The target was histidinol-phosphatase, from bacteria.

Target sequence: MDLSSPREFIPELARASADFIAPFFGNPGTAVEFKSDDSPVTAADRGAEAVMRKMIAHRFPAHGIIGEEHGNDRPDAEWVWVLDPIDGTKSFITGVPLWTTLIGLLHHGEPVLGAIHQPTLGQLVIGDNETTTLNGRPVHTRATTALADATLVTSDHRNLARYQNGTAADQLIDACRLYRTWADGYGYLLLATGFVDICLDPIMNPWDIAALVPVVRGAGGTITDWSGQSPYPAESIAAAATPDLHRQTLAQLNR

Starting binder: SDDDDDDEIELELFPQVLAALAKLFRDGKATSKEVERYLDEGEAYADNGDFDEAREFIAKLRQ

Predicted complex (target, then binder):
Amino acid sequence: MDLSSPREFIPELARASADFIAPFFGNPGTAVEFKSDDSPVTAADRGAEAVMRKMIAHRFPAHGIIGEEHGNDRPDAEWVWVLDPIDGTKSFITGVPLWTTLIGLLHHGEPVLGAIHQPTLGQLVIGDNETTTLNGRPVHTRATTALADATLVTSDHRNLARYQNGTAADQLIDACRLYRTWADGYGYLLLATGFVDICLDPIMNPWDIAALVPVVRGAGGTITDWSGQSPYPAESIAAAATPDLHRQTLAQLNR
Amino acid sequence: SDDDDDDEIELELFPQVLAALAKLFRDGKATSKEVERYLDEGEAYADNGDFDEAREFIAKLRQ
Repeated sequence: MDLSSPREFIPELARASADFIAPFFGNPGTAVEFKSDDSPVTAADRGAEAVMRKMIAHRFPAHGIIGEEHGNDRPDAEWVWVLDPIDGTKSFITGVPLWTTLIGLLHHGEPVLGAIHQPTLGQLVIGDNETTTLNGRPVHTRATTALADATLVTSDHRNLARYQNGTAADQLIDACRLYRTWADGYGYLLLATGFVDICLDPIMNPWDIAALVPVVRGAGGTITDWSGQSPYPAESIAAAATPDLHRQTLAQLNR
Repeated sequence: SDDDDDDEIELELFPQVLAALAKLFRDGKATSKEVERYLDEGEAYADNGDFDEAREFIAKLRQ
């Protein structure tokens, strides 16, 4: 399977998305407008998705496209791009540069290429299930194998109890060395680059996941749903730096 | 051909629409709601291959 052409295209997509989004982030007026169809985050997301869709349709006219704002185009095609220009909208509207652009590529419904881009920080990771790079340089998960040494991140702490077994999740967190929030897709960038060890998301959509799978796997991490099954398509994600840590994570989550 | 004209609008003119909209928002000259409306309008020109209308629209956005 030759991924060279779509892999070379990802930085072009990421830059076009970032160029449109940039003035909408860090604007105090954005922080006052709550999410609605006419919010600044919605405008930024729609425009970024629109330009990426036009670029894909030109470069790969046979490829399908899945995106939240402009619907699906040939979602059953052999190759399908999955776009989420602003993952982590709460970080975006509060001015925290932990939101990311997610770009995934499916082959026969399986994630084969993924990118996580934080343009404010100048960080682009690209993974293909075998290798992951940060700005073109190889990166790996770190070698943490025990919960007591692990840093765990999630997006919204309250969602752990809302959508999953919150008591088990709290006990897992208590067993870890460090716990932090706000790490939607950015948490998986941190995992892939060796800064954190466990990422949990108790509820997710397919466009939140597609890009994450090849990135985490390419960096040597383990990613599944909370039951230890296929991460895509799934409704939850548990990812860890090592297989041993992942096994311990799932054992705690499923007590 | 008509395919080449569609590429010009989508690859050359539509990014100019986006750049103009981003600047209007940055400068406080458009609300997010107005940006979305202008985006819908610019996308319609791109979808219809309306070159003269797209260029005119870009000029208005830059004023």

Every structure and every effect on binding described here was predicted by computation, not measured.

## Design 1: F25A

In the starting binder, which served as the baseline, Phe25 on helix 1 rested against the target's Phe24 and Pro40. The swap F25A was predicted to impair binding severely. No reliable arrangement of the complex emerged, probably because alanine's methyl group could not fill the space the ring had occupied on this nonpolar patch.

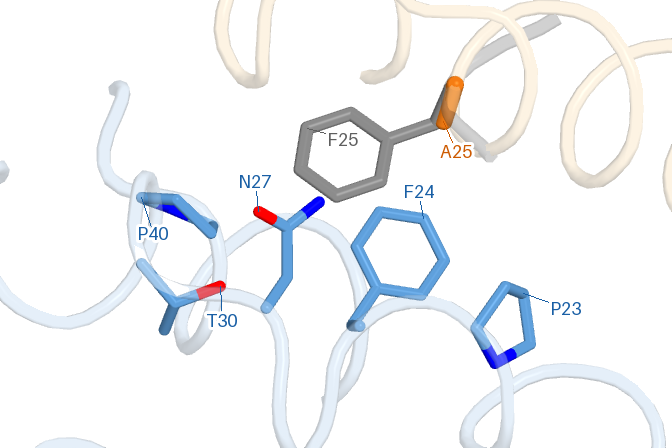
F25A laid onto the baseline's pose, with the old side chain in gray, the new one in orange, and target residues including Phe24 and Pro40 in blue. In every panel, a dashed line is a polar contact in that particular model; some don't hold up in repeat predictions, and the text doesn't count them.

## Design 2: V35F

V35F put an aromatic ring in place of Val35, a helix 2 residue that touched the target's Phe24 and Ala43. This design was predicted to bind much more weakly than the baseline, and its position on the target became uncertain. Valine is compact, and there may have been too little room for phenylalanine.

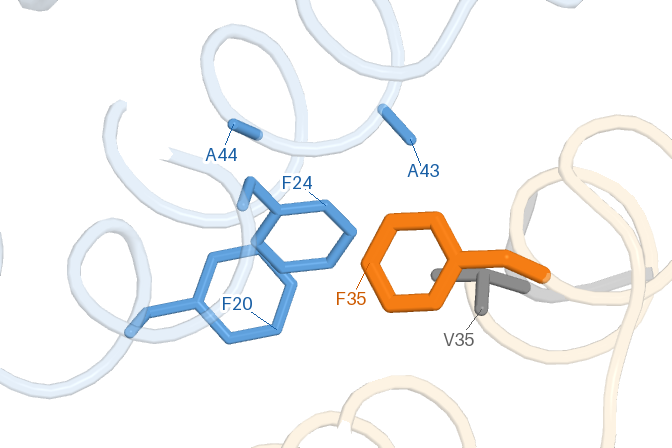
V35F overlaid on the baseline's pose, near the target's Phe20, Phe24, Ala43 and Ala44.

## Design 3: F14M

On helix 1, the binder's Phe14 lay across the target's Ala50, Val51 and Lys54. Exchanging it for methionine, F14M, was predicted to impair binding greatly and left no trustworthy model of the interface. Methionine is also hydrophobic, but its flexible chain was probably a poor substitute for a broad, rigid ring.

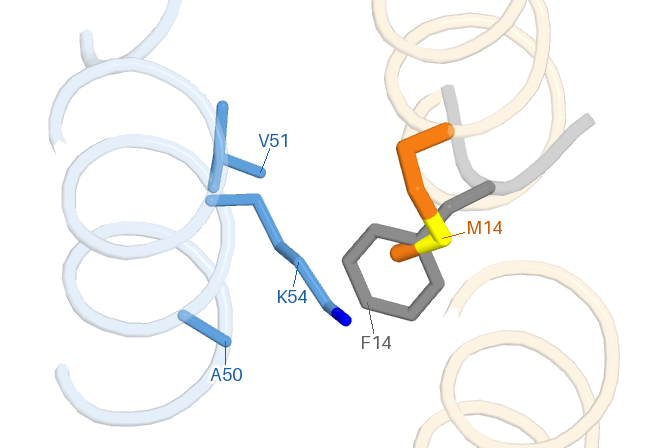
F14M beside the target's Ala50, Val51 and Lys54.

## Design 4: D47I

Asp47 on the binder's helix 2 formed a salt bridge with the target's Lys54, and D47I replaced it with a branched hydrocarbon. The result was predicted to bind far more weakly, with no clear docking position. Isoleucine cannot pair with lysine's positive charge, so the lost attraction was a likely cause.

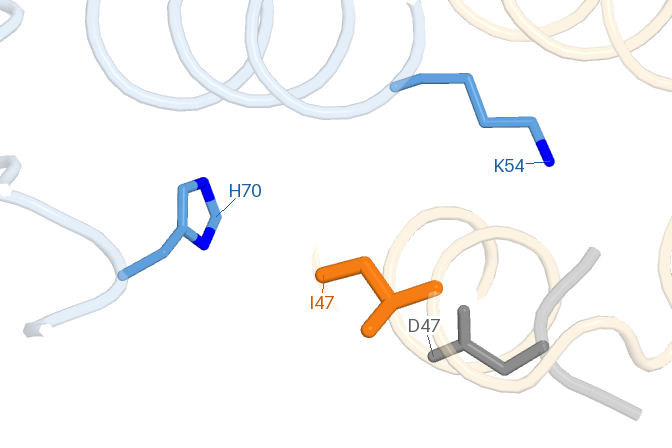
D47I with the target's Lys54 and His70.

## Design 5: F14Y

F14Y added a hydroxyl to the binder's Phe14, the ring that met the target's Ala50, Val51 and Lys54. The addition was predicted to impair binding sharply, and the binder could not be placed reliably. Burying a hydroxyl without a hydrogen bond partner is costly, and that cost or simple crowding may have been responsible.

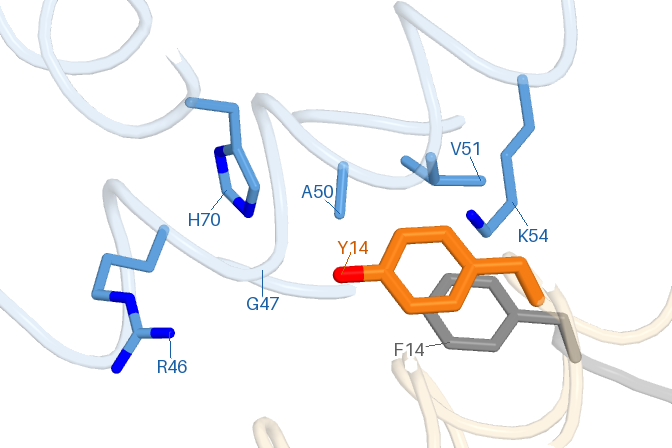
F14Y laid onto the baseline's pose, among target residues including Ala50, Val51 and Lys54.

## Design 6: D7S

Early in helix 1, the binder's Asp7 leaned against the target's His58 and hydrogen-bonded to it. With D7S, the design was predicted to bind much more tightly, and it became the baseline.

Ser7 kept both interactions with His58, so the new contacts lay farther along the helix. The binder's Glu10 gained a salt bridge to the target's Lys54, while the binder's Leu11 reached the target's Lys54 and Met55. A small, neutral residue in this very acidic stretch may have let the helix settle more snugly.

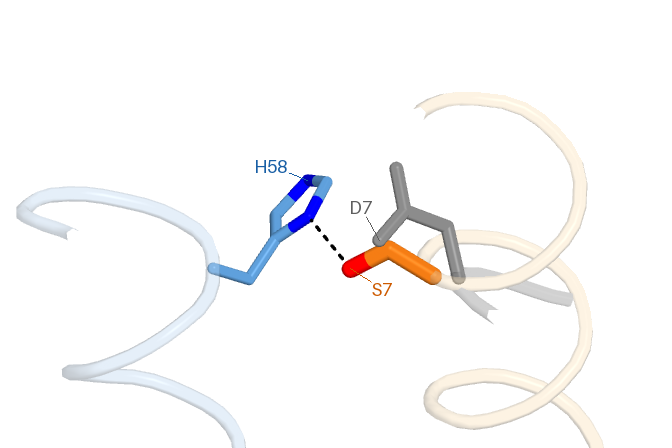
D7S next to the target's His58.

## Design 7: F14Y alongside Ser7

F14Y was tried again on the baseline carrying Ser7, where the binder's Phe14 still contacted the target's Ala50, Val51 and Lys54. Once more, the tyrosine version was predicted to bind far more weakly and gave no dependable complex. The repeat suggested a problem local to the hydroxyl, which serine at position 7 did not offset.

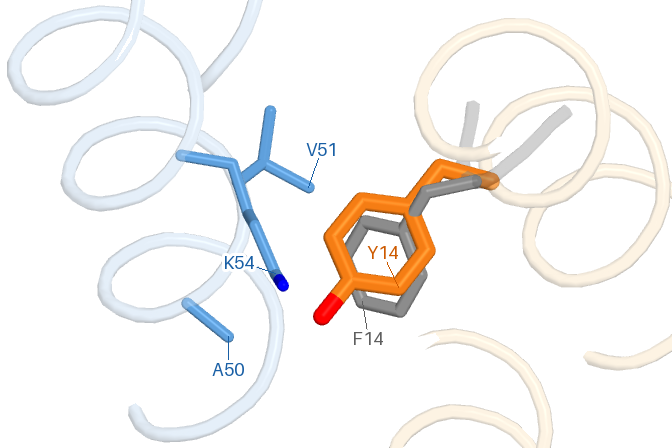
F14Y in the Ser7 binder, with the target's Ala50, Val51 and Lys54.

## Design 8: S32K

The binder's Ser32, on helix 2, touched the target's Pro40 and used both backbone and side chain to hydrogen-bond with the target's Glu33. S32K was predicted to impair binding heavily, and no convincing bound structure was found. Although lysine could in principle pair with glutamate, its length probably did not suit a spot where the binder's backbone came so close.

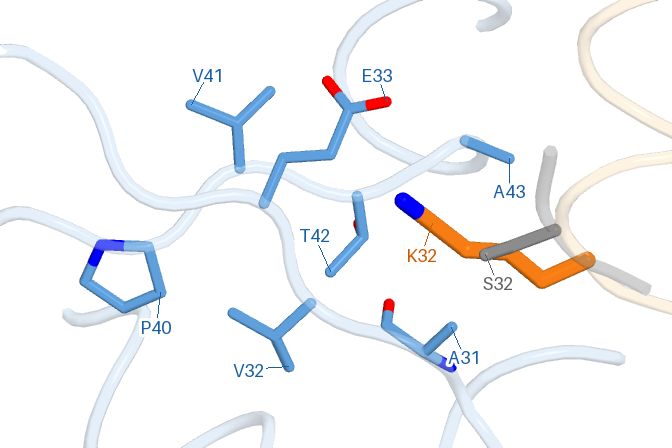
S32K among target residues including Glu33, Pro40 and Ala43.

## Design 9: V35R

In this baseline, the binder's Val35 contacted the target's Ala43. V35R, which introduced a long, positively charged side chain, was predicted to bind much more weakly. The interface could no longer be modelled with confidence. Phenylalanine and arginine differ in chemistry but are both much larger than valine, which pointed to limited space as the shared problem.

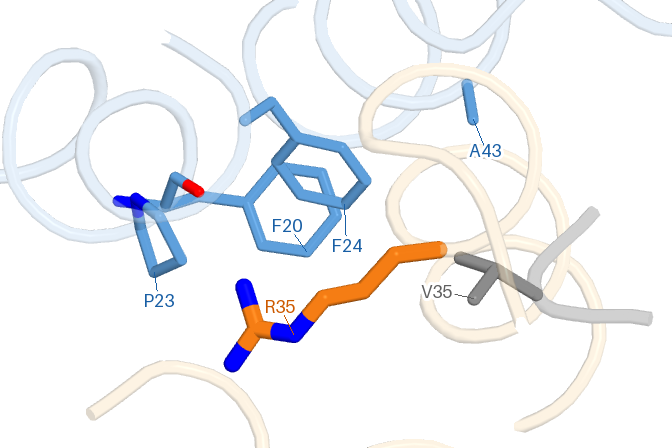
V35R overlaid on the baseline's pose, near the target's Phe20, Pro23, Phe24 and Ala43.

## Design 10: S32M

S32M placed an uncharged, flexible side chain where the binder's Ser32 had met the target's Glu33 and Pro40. The swap was predicted to impair binding greatly, leaving the binder without a well-defined position. Like lysine, methionine adds length and removes the hydroxyl, so this site seemed to need serine's small size, its hydrogen bonding or both.

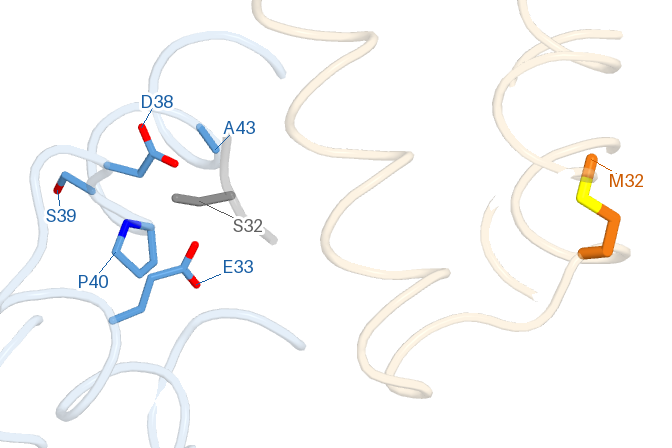
S32M laid onto the baseline's pose, with target residues including Glu33, Ser39 and Pro40.

## Design 11: F25Y

F25Y added a hydroxyl to the binder's Phe25, which sat against the target's Phe24 and Pro40. This design was predicted to bind more tightly and took over as the baseline, carrying D7S with it.

Tyr25 lay against the target's Pro23, Phe24 and Glu33 and hydrogen-bonded to its Thr30 and Glu33. Elsewhere, the binder's Glu43 left the target's Lys54 for a salt bridge with its Arg46 and a hydrogen bond with its His70. Tyrosine likely suited this site because the ring kept a nonpolar surface to rest on while the hydroxyl found polar partners.

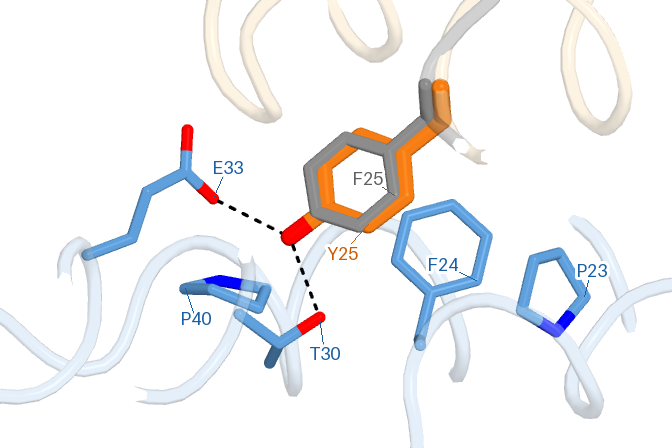
F25Y with the target's Pro23, Phe24, Thr30, Glu33 and Pro40.

## Design 12: L39V

Leu39 on the binder's helix 2 covered the target's Arg46 and Gly47. Shortening it through L39V was predicted to impair binding severely, and no credible docking remained. Glycine has no side chain and leaves a hollow on a helix, which leucine could probably reach into and valine could not.

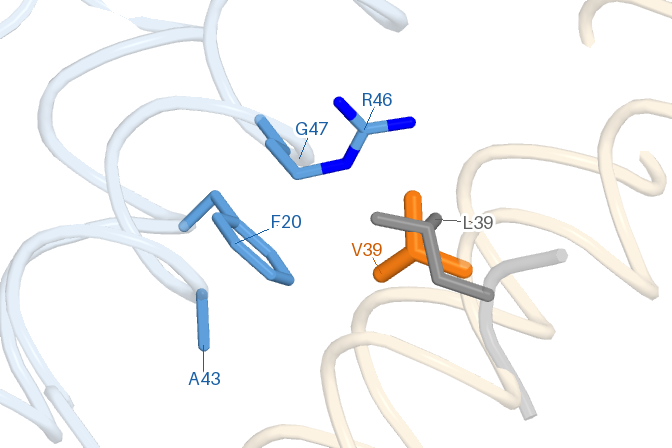
L39V near the target's Phe20, Ala43, Arg46 and Gly47.

## Design 13: L18A

L18A trimmed the binder's Leu18, on helix 1, where it nestled among the target's Phe20, Gly47 and Val51. The trimmed design was predicted to bind far more weakly than the baseline.

Of those partners, Ala18 retained only Phe20. Other contacts shifted too: the binder's Leu39 picked up the target's Phe20, for example, and the binder's Tyr25 lost its hydrogen bond to the target's Thr30. The rearrangement apparently could not make up for a gap in the hydrophobic center of the interface.

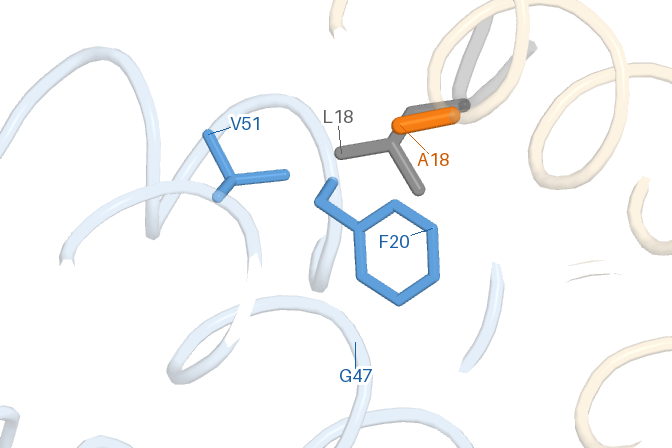
L18A facing the target's Phe20, Gly47 and Val51.

## Design 14: D40H

The binder's Asp40, on helix 2, made a salt bridge with the target's Arg46. D40H was predicted to impair binding by a wide margin. His40 found no lasting partner on the target, and the binder's Glu43 also lost its bridge to Arg46. The binder's Glu36 gained a hydrogen bond to the backbone of the target's Ala43, but its Ser7 lost the one to the target's His58. Replacing an acid with mostly neutral histidine probably disrupted the charge pairing around the arginine.

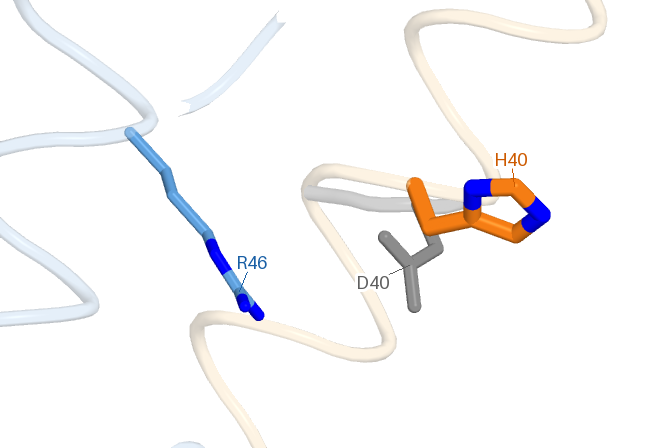
D40H beside the target's Arg46.

## Design 15: A46L

Ala46 on the binder's helix 2 only grazed the target's Lys54. Enlarging it with A46L was predicted to improve binding, and the swap joined D7S and F25Y in the baseline.

Leu46 made no persistent contact with the target. Meanwhile, the binder's Glu10 stopped resting against the target's Lys54, and the binder's Glu43 lost its hydrogen bond to the target's His70. These contacts did not explain the gain.

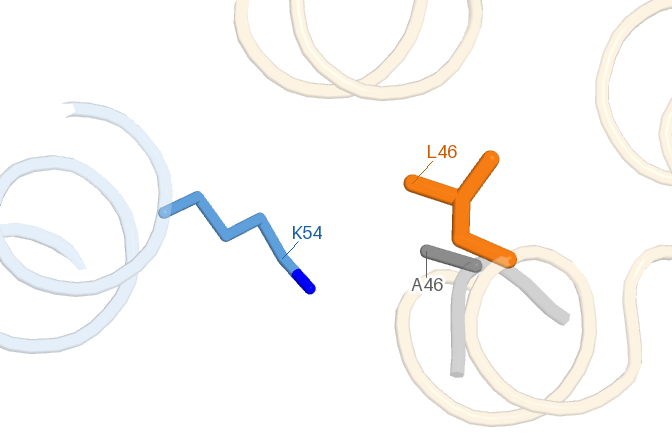
A46L near the target's Lys54.

## Design 16: E43V

E43V removed the charge from the binder's Glu43, a helix 2 residue that formed a salt bridge with the target's Arg46. The design was predicted to bind more weakly than the baseline. Val43 did not consistently touch the target. The missing salt bridge was the likely reason, though valine's low preference for helices may have contributed.

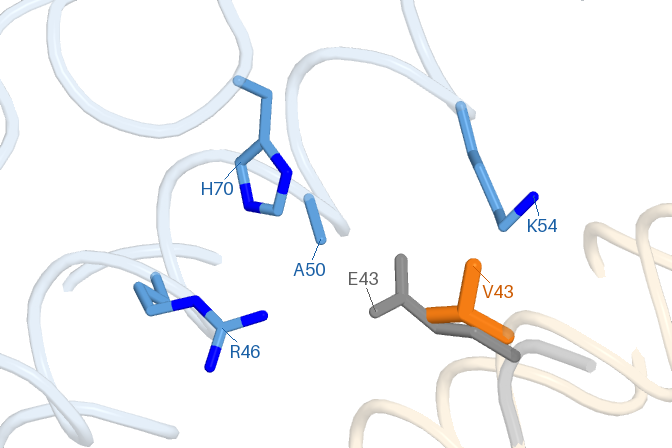
E43V with the target's Arg46, Ala50, Lys54 and His70.

## Design 17: E8A

Glu8 on the binder's helix 1 made only glancing contact with the target's His58. E8A was predicted to leave binding about the same and was not kept. Ala8 brushed His58 just as lightly, suggesting that neither the length nor the charge of this side chain mattered much to the interface.

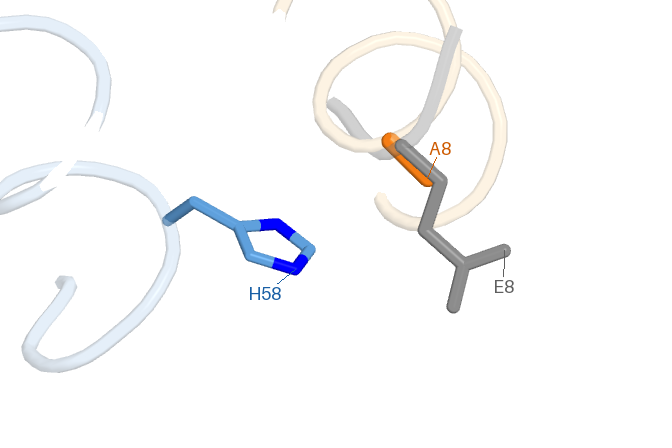
E8A near the target's His58.

## Design 18: E36I

On helix 2, the binder's Glu36 hydrogen-bonded to the target's Ser39, lay against its Thr42 and Ala43, and formed a salt bridge with its Arg46. With E36I, the design was predicted to bind about as tightly as before, so the baseline stood.

Ile36 gave up the polar interactions but stayed against the target's Thr42 and Ala43 and reached its Asp38. The binder's Ser32 and Lys33 also gained contacts with Asp38, while its Tyr25 and Ser32 lost some hydrogen bonding. The new contacts may have roughly balanced the losses.

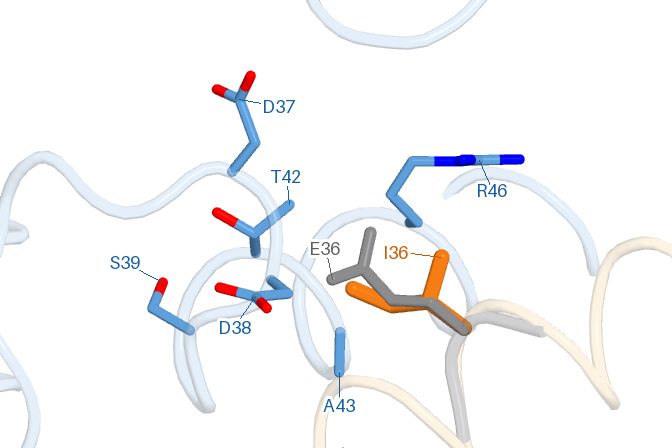
E36I among the target's Asp37, Asp38, Ser39, Thr42, Ala43 and Arg46.

## What this target wants from a binder

The best design carried D7S, F25Y and A46L. It was predicted to bind much more tightly than the starting binder, and its interface was modelled with confidence.

Final binder: SDDDDDSEIELELFPQVLAALAKLYRDGKATSKEVERYLDEGEAYLDNGDFDEAREFIAKLRQ

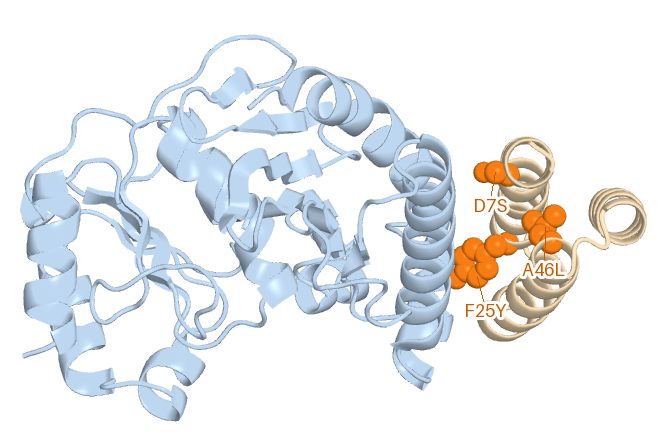
The whole final complex, with the target in pale blue, the binder in pale orange, and the side chains changed by D7S, F25Y and A46L as orange spheres.

The predictions favored a closely fitted hydrophobic center. The binder's Phe14 covered the target's Ala50, Val51 and Lys54, while its Leu18 and Leu39 filled the surface around the target's Phe20 and Gly47. Binder position 25 called for an aromatic ring, preferably tyrosine, whose hydroxyl could reach the target's Thr30 and Glu33.

Around that center, the predictions favored small side chains on the binder: serine at 7 against the target's His58, serine at 32 beside its Glu33, and valine at 35. They also favored acids at binder positions 40, 43 and 47, facing the target's Arg46 and Lys54. Leucine did better than alanine at binder position 46 for no evident reason, while position 8 tolerated alanine and position 36 tolerated isoleucine.

The binder swaps to avoid, by these predictions, were those that shrank the hydrophobic residues at 18, 25 or 39, added bulk at 32 or 35, or removed the acids at 40, 43 or 47. At position 14, even close relatives of phenylalanine, methionine and tyrosine, were predicted to bind far more weakly.